Designing a minibinder against a DUF982 protein

Target, a DUF982 domain-containing protein from unclassified Chelativorans: MNEEQSVQSCFETPVRVAARPGKVREIASPQQAFDFLRTCPVQEGPIYESALEACFTATYDDTAVEDAWRGLKAFAKAHGFLA

Starting binder, 94 residues: PSVREYIKRLRDVSKKLERDEEVDEEEVIELLKEVLEYLEKNADKLPEPVLFYLEFQVNRLMRELKKKGGSRKAIELLEEIRDEIRKAEEAKAQ

Computed backbone of the complex, before any changes:
């Protein structure tokens, strides 16, 4: 069951992140953003919580896609994960 | 009610506590009993990313309740809910 994956909701500009040395990932969708945050070495604080919520919401609500993109970028910038 | 609605209701309680707004403890306890019953019946059907986010909200609410000296009953229910979530996560990891 279930839903495989909604791929309609993609970021217009992917976010490049590197939470591990030398390992750059390109995050192009809310689902990919949520998966990054779910496995990220930093999982605490209000910026993380805001990003996680926006990205989760955007996996089923297209109106949240812009907030997810901004939240992911803000989180990655705050922690030096932008590549 | 869907798991997404329960997640939203849990988050709303956490946000009220974070803002020092009053929460009705009996309504919170009733919500937690509903969530526990839902998970006992449905946790095996939930995708791992949803289980992760649900556990995140449970931990967030538990933190806020402990900080405010909240109901022991609510904290006990949250611990049971977390145990159900972790059991489902472990079953998927095999």
């Amino acid at each position: 069951m279930n839903e495989e994956q909604s791929v309609q909701s993609c970021f217009e500009t992917p976010v490049r992140v590197a939470a591990r040395p030398g390992k750059v990932r390109e995050i192009a969708s809310p689902q990919q953003a949520f998966d990054f945050l779910r496995t990220c070495p930093v999982q605490e604080g209000p910026i993380y919580e805001s990003a996680l919520e926006a990205c989760f919401t955007a996996t089923y609500d297209d109106t949240a896609v812009e907030d997810a993109w901004r939240g992911l970028k803000a989180f990655a910038k705050a922690h030096g994960f932008l590549a | 009610p869907s798991v997404r609605e329960y997640i939203k209701r849990l988050r709303d309680v956490s946000k009220k506590l974070e803002r020092d707004e009053e929460v009705d403890e009996e309504e919170v306890i009733e919500l937690l009993k509903e969530v526990l019953e839902y998970l006992e019946k449905n946790a095996d059907k939930l995708p791992e990313p949803v289980l992760f986010y649900l556990e995140f909200q449970v931990n967030r609410l538990m933190r806020e309740l402990k900080k405010k000296g909240g109901s022991r009953k609510a904290i006990e229910l949250l611990e049971e809910i977390r145990d159900e979530i972790r059991k489902a996560e472990e079953a998927k990891a095999q």

The site was mostly helical, with the target's hydrophobic Phe34, Leu52, Phe56 and Tyr60 accompanied by charged Arg38, Glu49 and Glu53 and by Gln43 in a loop. The binder met it with Arg4, Ile7 and Arg11 from helix 1, and Pro49, Phe52, Tyr53, Phe56 and Arg63 from helix 3. Both chains had a Phe56, but all swaps were made in the binder, and each mutant was compared with the running best. Every structure and verdict here was a computed prediction, untested by experiment.

1. P49T was predicted to be harmless, with no real gain. In helix 3, binder Pro49 had rested against target Phe34 and Arg38, whereas threonine reached only Phe34. Binder Phe52 also lost touch with target Gln43. These losses apparently cost little, and the starting design remained the running best.

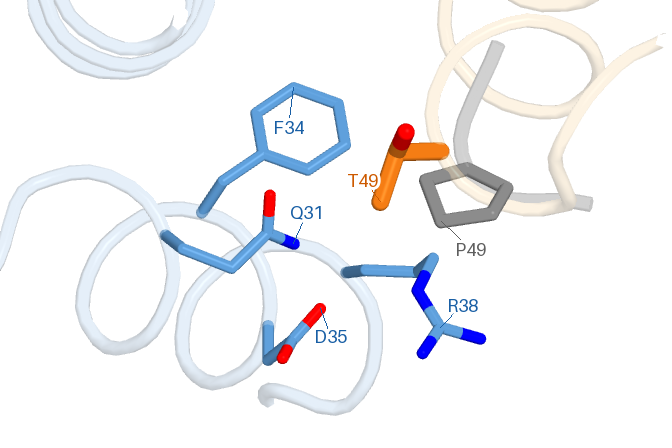
P49T, with the old side chain in gray, the new one in orange, and target Gln31, Phe34, Asp35 and Arg38 in blue. The close-ups each come from a single predicted structure, whose polar contacts are dashed; only those that persist from model to model count as bonds in the text.

2. F52Y/F56H came out about level by the score and was not kept. In helix 3, binder Tyr52 hydrogen-bonded to target Gln43 and the Arg38 backbone, and touched Phe34 instead of Leu52. Binder His56 kept the old ring's contacts with target Glu49 and Leu52 and added a hydrogen bond to Glu49, which lost its salt bridge to binder Arg63. Gains and losses may have cancelled.

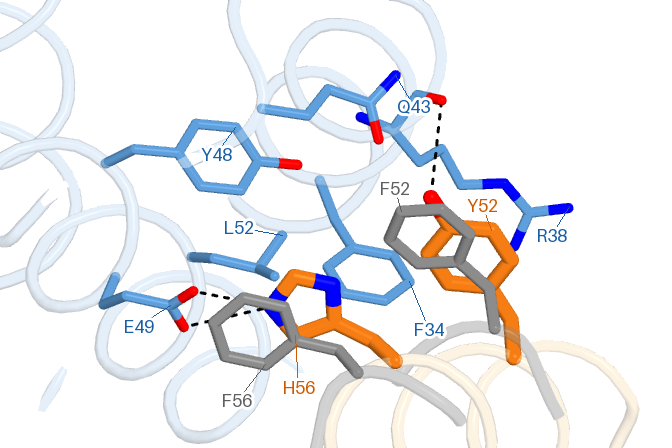
F52Y/F56H among target Phe34, Arg38, Gln43, Tyr48, Glu49 and Leu52.

3. P1M was predicted to be neutral. Neither proline nor methionine made lasting contact with the target from the binder's N-terminal loop, and proline stayed.

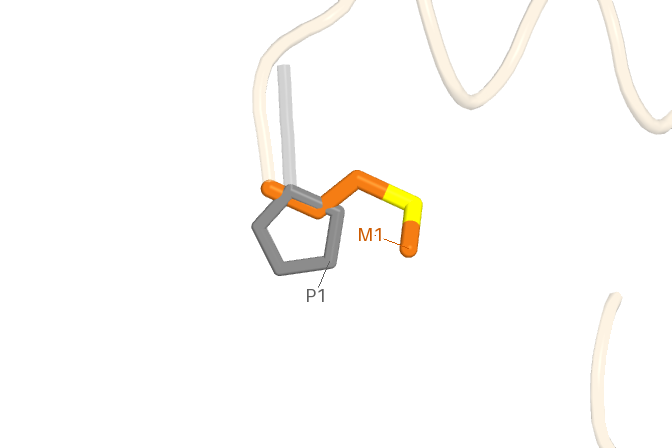
P1M, with no target residue near enough to be drawn.

4. F56L was inferior by the score and was dropped. Binder Phe56 had lain against target Glu49 and Leu52, but the mutant could not be placed on the target reliably. Leucine preserves hydrophobicity while changing shape, though without a trustworthy model the cause remained unclear.

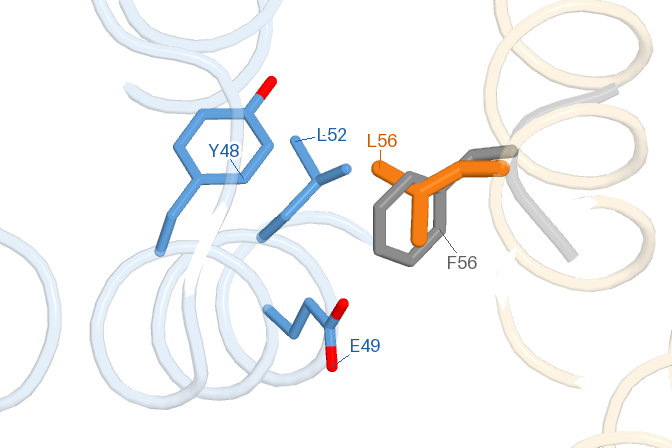
F56L beside target Tyr48, Glu49 and Leu52.

5. I7A/K67R was predicted to be helpful and became the running best. Shortening binder Ile7 in helix 1 removed its contact with target Phe56, and binder Arg4 now leaned on that ring. Position 67, in binder helix 3, engaged the target with neither side chain. Alanine may have made room for Arg4, but neither swap was tested alone, so neither could be credited.

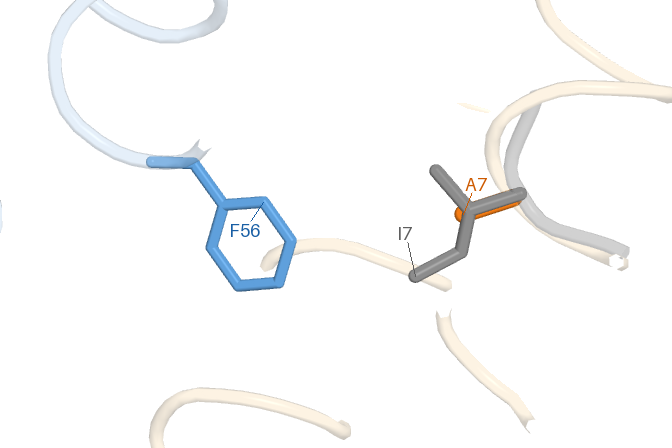
I7A next to target Phe56.

6. K8G/F52K was far inferior by the score and was discarded. Binder Lys8 had no stable target partner, while Phe52 had nestled against target Arg38, Gln43 and Leu52. The mutant gave no dependable binding geometry. Glycine may have weakened helix 1, and lysine would put a positive charge near target Arg38, so either swap could have been responsible.

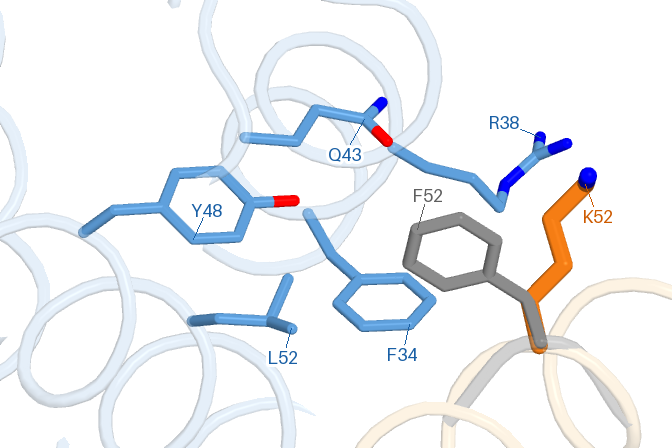
F52K laid onto the earlier design's pose, with target Phe34, Arg38, Gln43, Tyr48 and Leu52.

7. F52Y alone was predicted to be harmful. Binder Tyr52 still lay against target Arg38 and Leu52, and it formed hydrogen bonds to Gln43 and Tyr48. A hydroxyl gives up water on entering an interface, and the new bonds perhaps failed to repay that cost. Phenylalanine stayed.

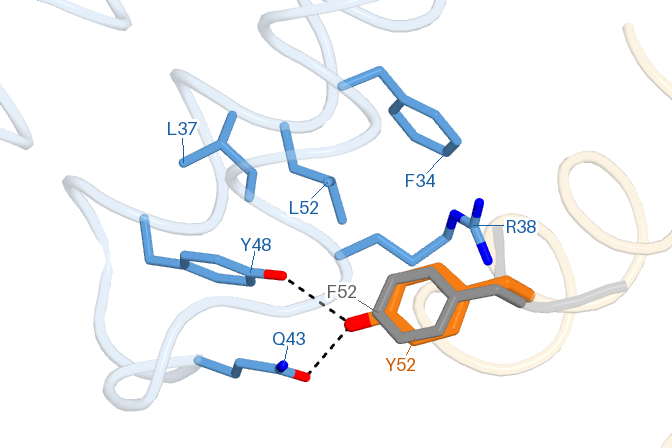
F52Y with target Phe34, Leu37, Arg38, Gln43, Tyr48 and Leu52.

8. F56N made little difference to the score and was not adopted. Binder Asn56 kept contact with target Leu52 but left Glu49, which binder Arg60 now touched, possibly in compensation. Binder Arg4 also slipped off target Phe56. In this background, an aromatic ring at binder position 56 appeared dispensable.

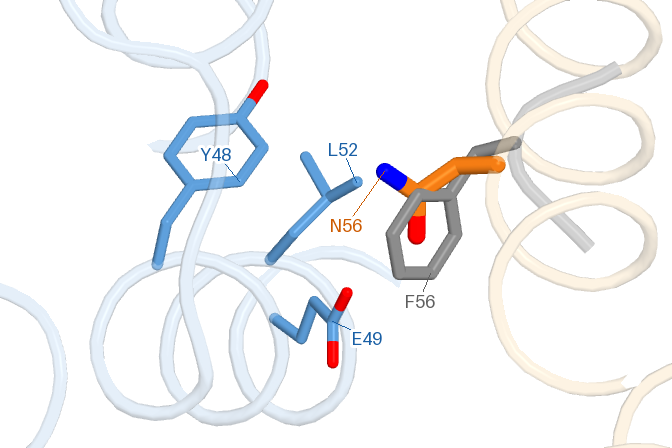
F56N near target Tyr48, Glu49 and Leu52.

9. With R63F, the mutant was inferior by the score. Binder Arg63, in helix 3, had formed a salt bridge with target Glu49, while the uncharged phenylalanine found no steady partner. A new contact between binder Phe56 and target Tyr48 apparently did not make up for the lost charge pair, and arginine was retained.

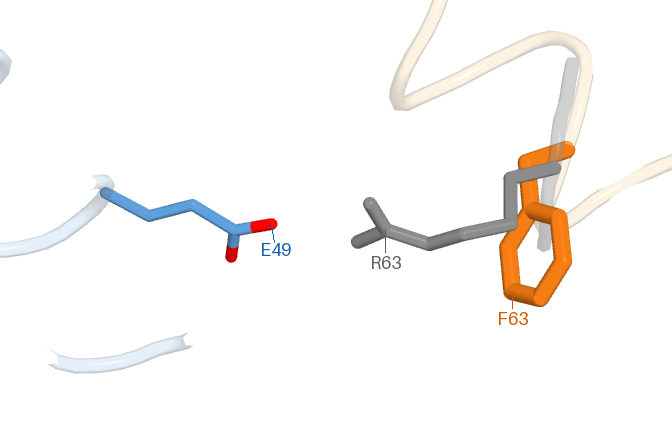
R63F opposite target Glu49.

10. V13A/P47N was superior by the score, and both swaps were carried forward. Binder position 13, in helix 1, had no lasting target contact before or after. In a binder loop, Asn47 just grazed target Met1 and Glu3, where proline had made no steady contact. So faint a change did not explain the gain.

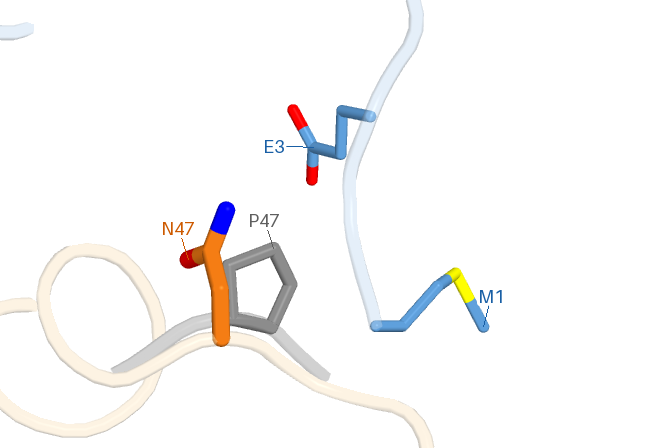
P47N near target Met1 and Glu3.

11. F52Y, on this new running best, was predicted to be very harmful and was rejected. Binder Tyr52 again kept phenylalanine's contacts with target Arg38 and Leu52 and hydrogen-bonded to Gln43 and Tyr48. Added hydrogen bonds were thus no guarantee of improvement, though the contacts did not show why the penalty exceeded that in mutant 7.

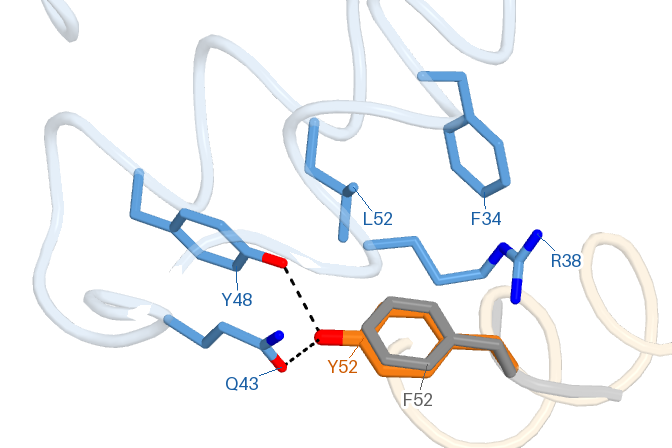
F52Y amid target Phe34, Arg38, Gln43, Tyr48 and Leu52.

12. F56S proved inferior by the score and was set aside. Where the binder's ring had covered target Glu49 and Leu52, serine only brushed Leu52. Binder Lys15 gained a salt bridge to target Glu53, and binder Arg60 met target Glu49. Serine may have been too short to hold the Leu52 contact that asparagine had preserved, although the backgrounds differed.

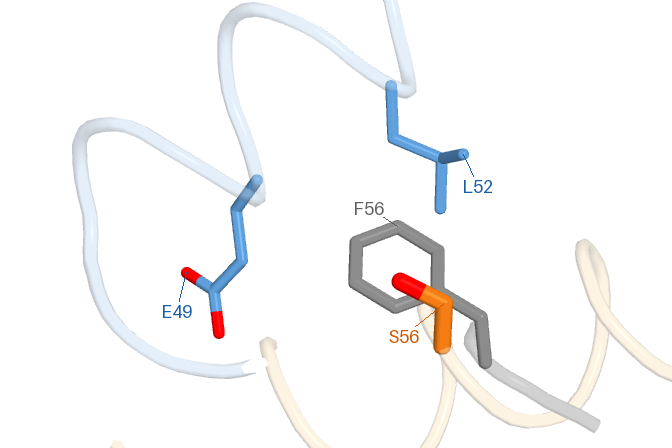
F56S beside target Glu49 and Leu52.

13. R11Y/F56H was predicted to be harmful and was not kept. In helix 1, binder Tyr11 still touched target Glu53 but could not replace arginine's salt bridge. Binder His56 retained target Glu49 and Leu52, adding a hydrogen bond to Glu49 and a contact with Tyr48. The binder shifted, and its Arg60 also lost a salt bridge to target Glu53. Lost charge pairing was a plausible cause, but the swaps were not separated.

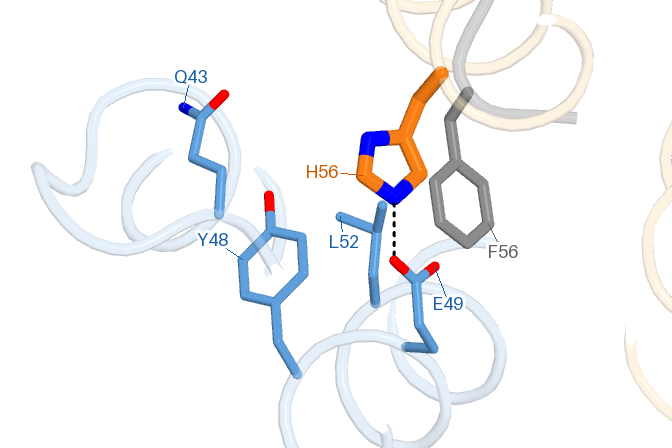
F56H with target Gln43, Tyr48, Glu49 and Leu52.

14. P49T was predicted to be helpful this time, and the mutant became the running best. Binder Pro49 had touched target Phe34 and Arg38; threonine kept Phe34, reached target Phe56 and hydrogen-bonded to Gln31. Binder Val50 also settled against target Phe56, and binder Phe52 against target Phe34. These gains were absent in mutant 1, suggesting that the intervening swaps had changed how threonine could sit.

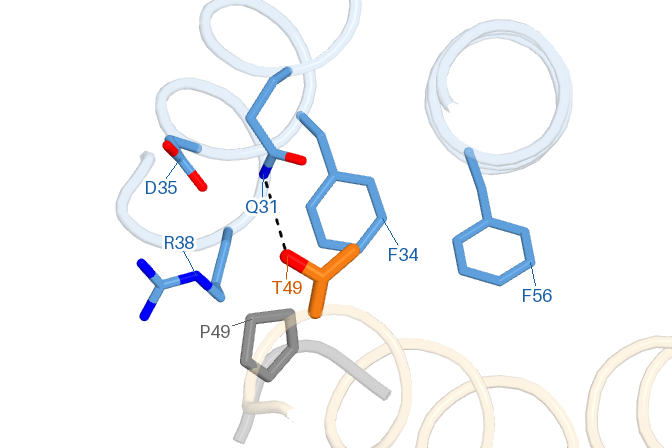
P49T among target Gln31, Phe34, Asp35, Arg38 and Phe56.

15. Y38F/T49R was predicted to be harmless but no better, so it was not adopted. Binder position 38, in helix 2, stayed out of the interface. Binder Arg49 kept target Phe34 and still touched Gln31, but traded the Gln31 hydrogen bond and the target Phe56 contact for a salt bridge with Asp35. Binder Gln57 gained a hydrogen bond to target Glu53, while binder Arg4 left target Phe56. The exchange seemed roughly even.

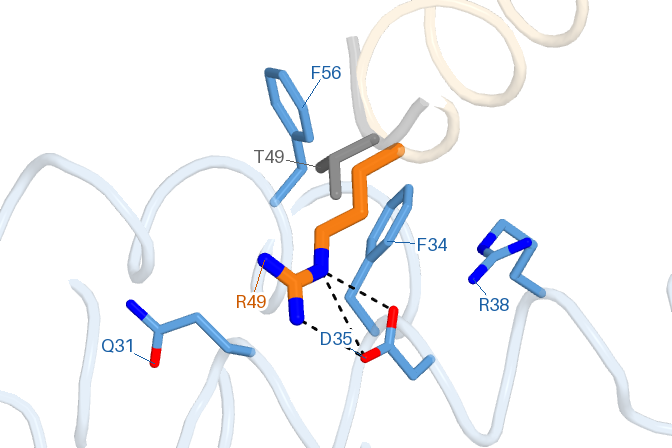
T49R with target Gln31, Phe34, Asp35, Arg38 and Phe56.

16. T49I/F52Y was far inferior by the score. Binder Ile49 touched the same target residues as threonine but lacked the hydroxyl to bond with Gln31. Binder Tyr52 kept phenylalanine's contacts and again bonded to target Gln43 and Tyr48, while binder Arg60 lost its salt bridge to target Glu53. Since F52Y alone had already fared badly, isoleucine's share of the loss was unknown.

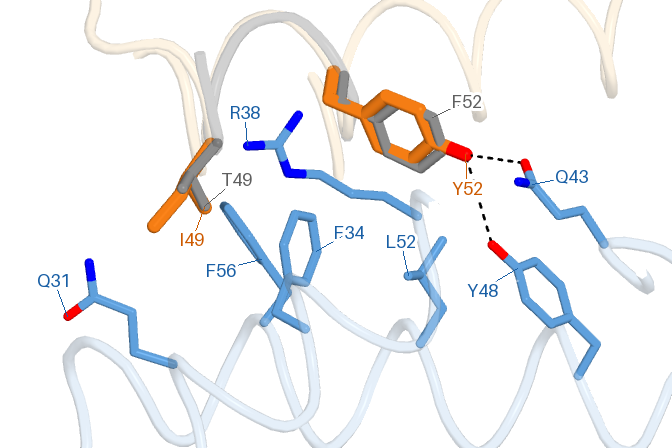
T49I/F52Y with target Gln31, Phe34, Arg38, Gln43, Tyr48, Leu52 and Phe56.

The best design overall was mutant 14, carrying I7A/V13A/P47N/P49T/K67R. It was far superior to the start by the score, and its interface was predicted with confidence.

Final binder: PSVREYAKRLRDASKKLERDEEVDEEEVIELLKEVLEYLEKNADKLNETVLFYLEFQVNRLMRELKRKGGSRKAIELLEEIRDEIRKAEEAKAQ

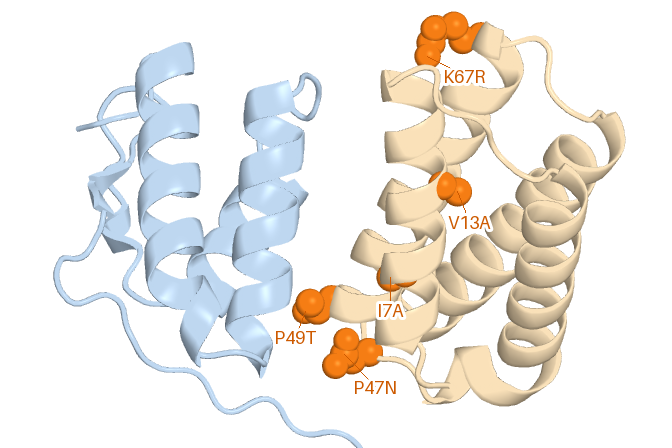
The whole final complex, with the target in pale blue, the binder in pale orange and side chains that differ from the start as orange spheres.

The predictions favored an interface carried mainly by binder helix 3. Its Phe52 lay against target Phe34, Arg38 and Leu52, and its Tyr53, never varied, spanned target Phe34, Leu52, Glu53 and Phe56. Binder position 49 did well with threonine, which combined hydrophobic contact with a hydrogen bond, and arginine was tolerated alongside Y38F. At binder position 56 nothing tried beat phenylalanine, although asparagine matched it in an earlier background.

Around this core, the models favored positive side chains facing the target's glutamates: binder Arg11 paired with target Glu53, Arg63 with Glu49, and Arg60 with both. Binder Arg4 covered target Phe56 and Tyr60, while binder Glu18 near target Glu49 remained a possible, untested repulsion. The predictions argued against removing those salt bridges, against leucine or serine at binder position 56, and most strongly against replacing binder Phe52, even with a tyrosine that added hydrogen bonds.